Researcher: The target is a bacterial putative restriction endonuclease domain-containing protein: MSQTVNEGVRWTIHDLELLPENEGTQYEIIDGELVVTRAPHSKHQQTCGKIFRQLDVWSEESGLGEAIPAPGVLFSESDNVIPDVVWVSNETYASTLDEAGHLTGAPELAVEVLSPGKEDQRRDREAKLKLYSSRGVREYWIADWRSRKLEVYRRENSQLKLVVTLLSNDTVTSPLLPGFSCTLDKFFPKLKS

The starting design is a 63-residue minibinder: GAEEFFAILERVMRLHHDRLGVPEEDRERDLAEMEELRAEYDPDDEDGLWDDELAIIDIINRW

Structure prediction before any mutation:
């Protein structure tokens, strides 16, 4: 007789309805684990906006897809996340947008902007990397506004692998985004005062 | 208010304890840890309930 070994807590999107409603609180579920964050540093938000702007301008010019800031991405009832920015092709957007306005499948590009905590960085570099890799995300960017670096993961052999770490004066390009070229300093706000 | 906040999270904790069949000794430990947070809640601390929510979710996530 086989034994069931699913012994850990598993949160679902239905449990989110039970939680307190707090302005500025964000709830994500990654492999059944509930992650709670609150509104981040203003420079984190500026970085999200600057990355979105660069992708959005290119998307409008190319007509190949859409950049979306902070979309809900519902992979399953126990994998529900809010990447800081995504880019989706026109085909992916048409096939994954549900009636509630969530994406129900992997965007081609997911972008996370790091927050400074050790657990926040573990989440982005381990849990979300694993989730996006298993769910078919093609590229994953991790932007760090404090160090002004961009880690680019690209899908190779069914998983996301780190292919380059870019610095402020470097230029980011992507095979997902033909003709997109952006000096990395355009992603980041000024650090002083 | 704060009493309602803690009551909500206690209910969520007990629901997960029930789903997982958590032994009574472990339930008592988890609930006591939550009660310590509740007893030390300071309404003048603007971040207090934020910190307590994170702590309580971490207790549940240990399972």
């Amino acid at each position: 007789m086989s034994q069931t070994v699913n012994e850990g807590v598993r949160w679902t999107i239905h449990d989110l309805e039970l939680l307190p409603e707090n302005e500025g609180t964000q709830y994500e579920i990654i492999d059944g684990e509930l992650v709670v964050t609150r509104a981040p540093h203003s420079k984190h938000q500026q970085t999200c906006g600057k990355i979105f702007r660069q992708l959005d301008v290119w998307s409008e010019e190319s007509g190949l897809g859409e950049a979306i800031p902070a979309p809900g991405v519902l992979f399953s009832e126990s994998d529900n996340v809010i990447p800081d920015v995504v880019w989706v092709s026109n085909e992916t957007y048409a096939s994954t947008l549900d009636e509630a306005g969530h994406l129900t499948g992997a965007p081609e590009l997911a972008v996370e902007v790091l927050s400074p905590g050790k657990e926040d960085q573990r989440r982005d570099r381990e849990a979300k990397l694993k989730l996006y890799s298993s769910r078919g995300v093609r590229e994953y960017w991790i932007a760090d506004w404090r160090s002004r670096k961009l880690e680019v993961y690209r899908r190779e052999n069914s998983q996301l692998k780190l292919v380059v770490t870019l610095l402020s004066n470097d230029t980011v390009t992507s095979p997902l985004l033909p003709g997109f070229s952006c000096t990395l300093d355009k992603f980041f706000p000024k650090l002083k005062s | 208010g704060a009493e309602e906040f803690f009551a909500i999270l206690e209910r969520v904790m007990r629901l997960h304890h029930d789903r997982l069949g958590v032994p009574e000794e472990d339930r008592e430990r988890d609930l006591a840890e939550m009660e310590e947070l509740r007893a030390e809640y300071d309404p003048d601390d603007e971040d207090g309930l934020w910190d307590d929510e994170l702590a309580i979710i971490d207790i549940i996530n240990r399972w």

Where do they meet?

Modeller: Binder helix 1 lies along target G8, V9, W11, D15 and P20, mostly loop residues. Helix 3 also reaches target W11, along with the strand residues Y27, L34, V36 and R38, among others. Every structure here is computed, and every effect on binding is a judgment of a predicted interface, with nothing measured.

Researcher: With the starting design as the current lead, what does E53->V do?

Modeller: Binder E53, in helix 3, hydrogen bonds to target N22 and Y27 and rests against that tyrosine. The swap is computed to be strongly unfavorable. The mutant has no reliable pose, so there are no new contacts to read. Valine may be too short to cover Y27, and its beta-branched shape suits a helix poorly.

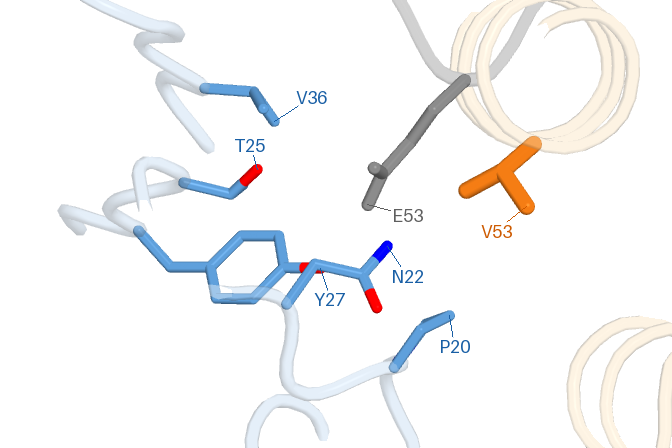
Binder E53->V near target N22, Y27 and V36, with the old side chain gray, the new one orange and target residues blue. Throughout, dashed lines are the polar contacts of just the one model drawn; the description keeps to bonds found in a majority of the models.

Researcher: What about V12->T in helix 1?

Modeller: Binder V12 sits against target W11. The modelled interface deteriorates sharply, and the binder cannot be placed with confidence. Threonine is about the size of valine, so the likely cost is putting a hydroxyl against a nonpolar surface.

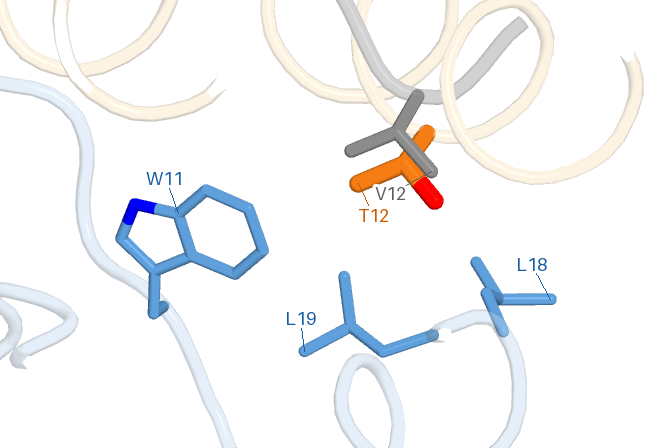
Binder V12->T beside target W11, L18 and L19.

Researcher: And W50->N in helix 3?

Modeller: Binder W50 spreads across target G24, T25, T37 and R38. This mutant is less likely to bind, by the model. Its pose is uncertain, but a small polar amide presumably cannot replace the broad surface of an indole ring.

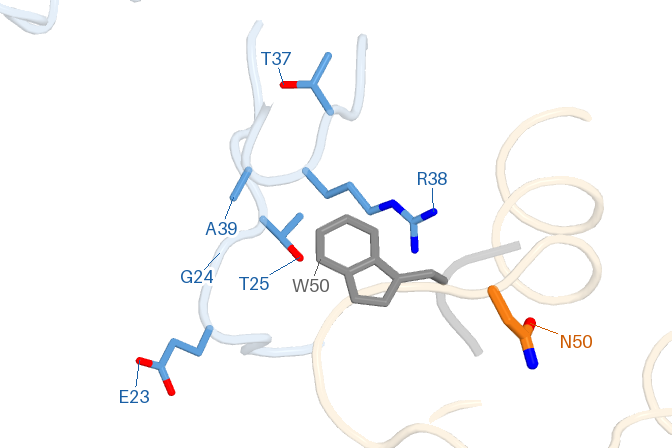
Binder W50->N, overlaid on the earlier design's pose, near target G24, T25, T37 and R38.

Researcher: How do L9->A and V12->I fare together?

Modeller: Both are in helix 1, where L9 touches target P20 and V12 touches target W11. The pair is computed to be highly unfavorable, and no dependable pose emerges. Alanine may leave P20 uncovered, or isoleucine may fit awkwardly beside W11, but the two effects cannot be separated.

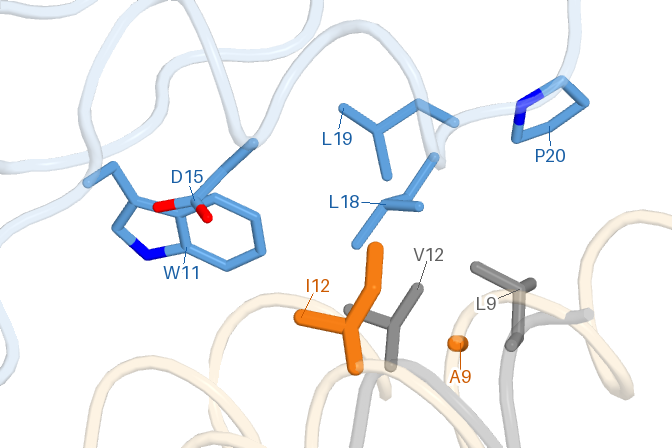
Binder L9->A and V12->I with target W11, L18, L19 and P20.

Researcher: What happens with R19->K?

Modeller: Binder R19, in helix 1, forms a salt bridge with target D15. Predicted binding is about the same, so the current lead keeps arginine. Lysine loses the bridge and only grazes target R10, which suggests that this charge pair contributes little.

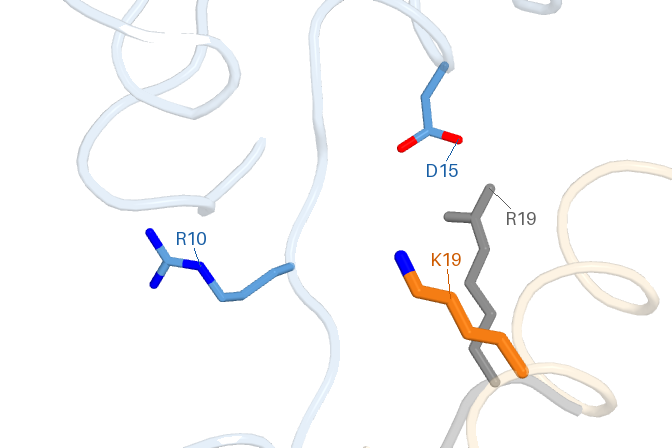
Binder R19->K near target R10 and D15.

Researcher: And H16->F, a turn earlier in that helix?

Modeller: Binder H16 lies against target V9 and W11. The modelled interface improves, and this mutant becomes the current lead. F16 keeps both contacts and also leans on target D15. In this setting, the larger ring may fill the space more fully.

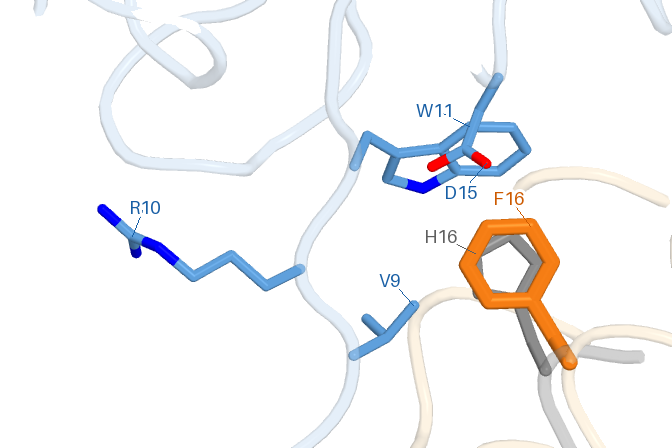
Binder H16->F beside target V9, W11 and D15.

Researcher: With F16 in place, what does N61->Y do?

Modeller: Binder N61, near the end of helix 3, hydrogen bonds to target W11. The mutant is far less likely to bind, by the model, and lacks a trustworthy pose. Tyrosine probably cannot reproduce the short amide's hydrogen bond, and its ring may crowd the site.

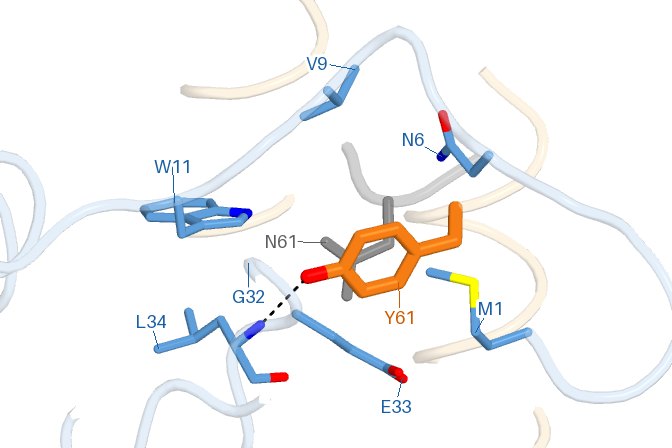
Binder N61->Y near target V9, W11 and L34.

Researcher: What about V12->A combined with F16->L?

Modeller: In the current lead, V12 contacts target W11 and L18, while F16 contacts target V9, W11 and D15. The combination is computed to be unfavorable. A12 retains only L18 and L16 only W11, although binder R19 gains a hydrogen bond to the backbone of target R10. Thinner packing is a plausible cause, but neither swap can be blamed alone.

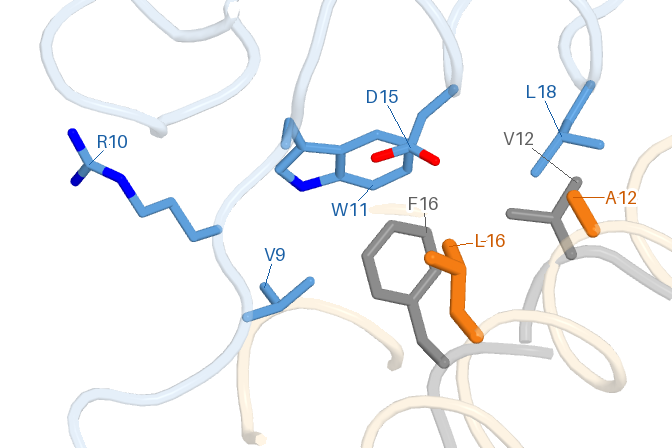
Binder V12->A and F16->L with target V9, W11, D15 and L18.

Researcher: How does G21->H turn out?

Modeller: Binder G21 sits in the loop after helix 1 and makes no consistent contact with the target. The modelled interface deteriorates greatly. H21 merely brushes target T4, so the contacts do not explain the result. The loop may need a backbone conformation that glycine adopts more easily.

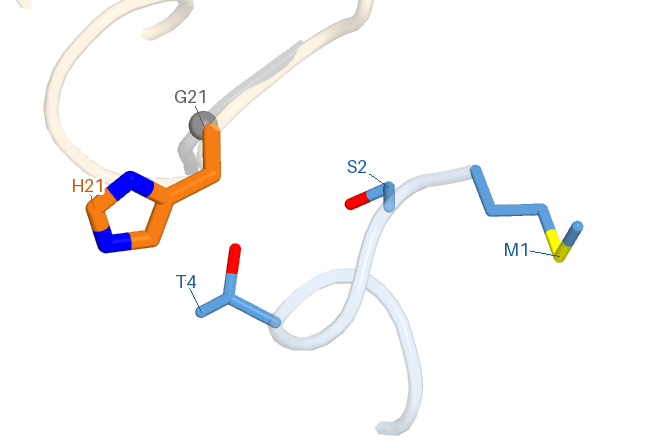
Binder G21->H near target M1, S2 and T4.

Researcher: And E53->L?

Modeller: In the current lead, E53 hydrogen bonds to target Y27 and lies against it. The swap is computed to be favorable, so the current lead now carries L53 along with F16. Leucine keeps the packing on Y27 without the hydrogen bond. Valine fared badly here, albeit in the starting design, so nonpolar character alone seems insufficient. Leucine's longer reach and better fit to a helix may make the difference.

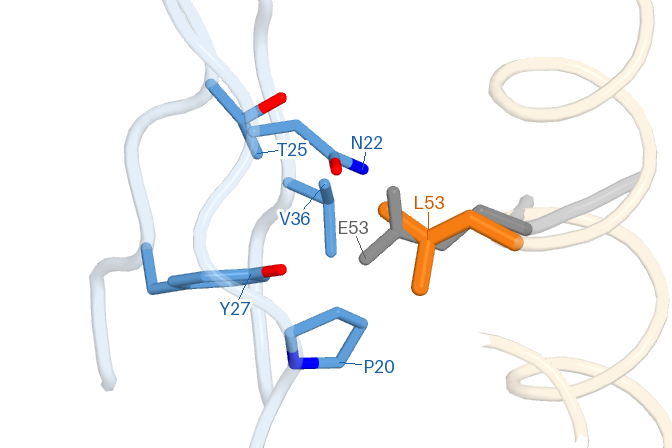
Binder E53->L near target N22, Y27 and V36.

Researcher: What does I60->E do?

Modeller: Binder I60, in helix 3, rests on target W11. By the model, this mutant is much less likely to bind, and its placement is unreliable. A carboxylate would probably be costly to shield from water where isoleucine offers a hydrocarbon surface to the indole.

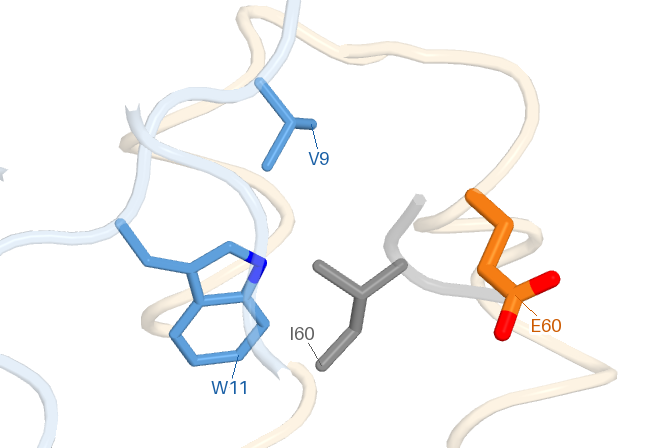
Binder I60->E, overlaid on the earlier design's pose, beside target V9 and W11.

Researcher: How about V12->M?

Modeller: Binder V12 still touches target W11 and L18. The modelled interface is about as good as before, and valine stays. M12 keeps both contacts and reaches target L19, while binder I60 picks up target V9. There seems to be room for a longer nonpolar chain, though ordering a flexible methionine may offset the added packing.

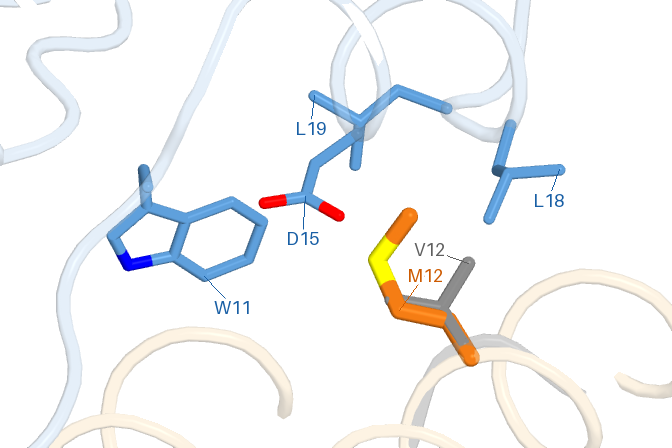
Binder V12->M beside target W11, L18 and L19.

Researcher: And I8->A together with F16->H?

Modeller: In helix 1, I8 contacts target P20, and F16 contacts target V9, W11 and D15. This mutant is more likely to bind, by the model, and becomes the current lead, with A8, H16 and L53. A8 still touches P20, and H16 lies against W11 while hydrogen bonding to D15. Binder V12 gains target L19, and binder I57 loses W11. The smaller residue at 8 may let the helix settle differently, which could explain why histidine serves here when phenylalanine is preferred in the starting design. Neither swap is isolated, so the credit belongs to the pair.

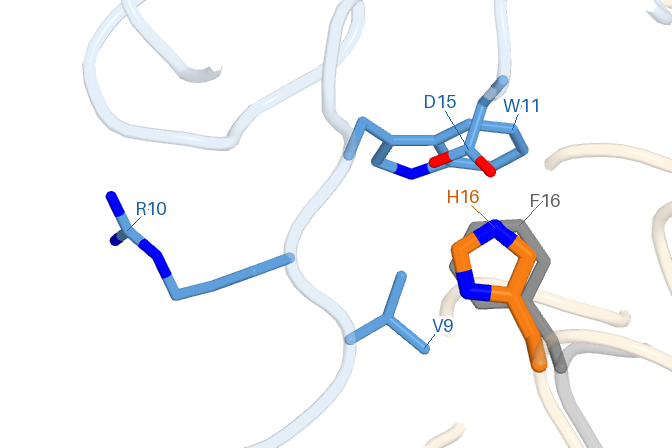
Binder F16->H beside target V9, W11 and D15.

Researcher: From there, what does D47->N do?

Modeller: Binder D47, early in helix 3, makes a salt bridge with target R38. The swap is computed to be roughly neutral, and aspartate stays. N47 hydrogen bonds to the same arginine, so a polar partner may be enough without the charge.

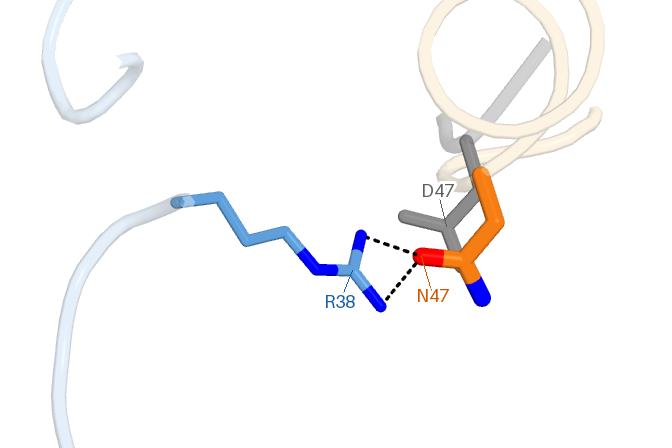
Binder D47->N next to target R38.

Researcher: What about L54->F?

Modeller: Binder L54, in helix 3, now makes only glancing contact with target V36. The modelled interface deteriorates severely, and leucine stays. F54 does press against V36, but the contacts of helix 1 shift. Binder E4 gains target P20, A8 gains target L19, and H16 packs against target D15. Meanwhile, binder L9 loses P20, V12 loses L19, and H16 loses W11. The bulky ring may be levering the binder out of its better fit.

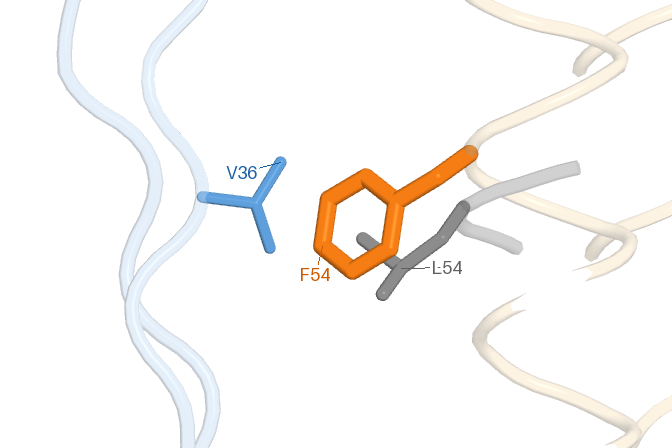
Binder L54->F next to target V36.

Researcher: Which design ranks best overall?

Modeller: The one that differs from the start by I8->A and E53->L, with histidine back at 16. It is far more likely to bind than the start, by the model, and its interface is predicted with confidence. Its sequence is: GAEEFFAALERVMRLHHDRLGVPEEDRERDLAEMEELRAEYDPDDEDGLWDDLLAIIDIINRW

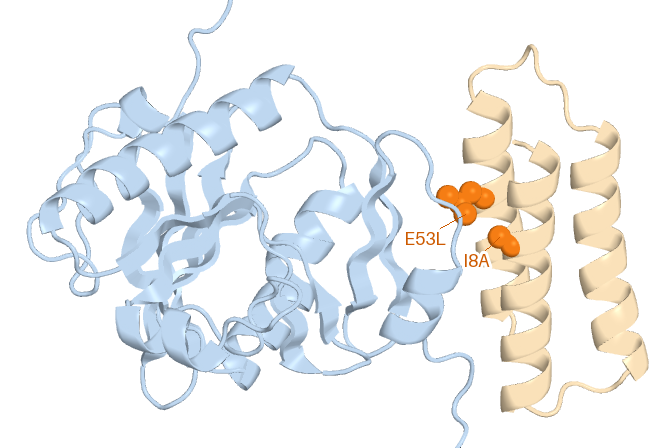
The whole final complex, with the target pale blue, the binder pale orange, and the side chains from I8->A and E53->L as orange spheres.

Researcher: So what does this target want from a binder?

Modeller: The predictions favor nonpolar cover around target V9, W11, L18 and L19, supplied by binder V12, L20 and I60, with methionine tolerated at 12. Hydrogen bonds border that patch, from binder N61 to target W11 and between the backbones of binder W63 and target V9. Position 16 suits a ring, either phenylalanine or histidine depending on the rest of the binder.

Farther along, binder F5, A8 and L9 surround target P20, I57 meets target L34, and the broad W50 covers target V36, T37 and R38. Leucine is favored at 53, although it has no steady target contact in the final complex. The salt bridges from binder 19 and 47 each look replaceable.

The predictions argue against polar side chains at 12 or 60, a small polar residue at 50, valine at 53, bulky aromatics at 54 or 61, and histidine in place of the loop glycine at 21. They favor judging a swap by the whole interface, since a contact gained on one helix can come with losses on the other.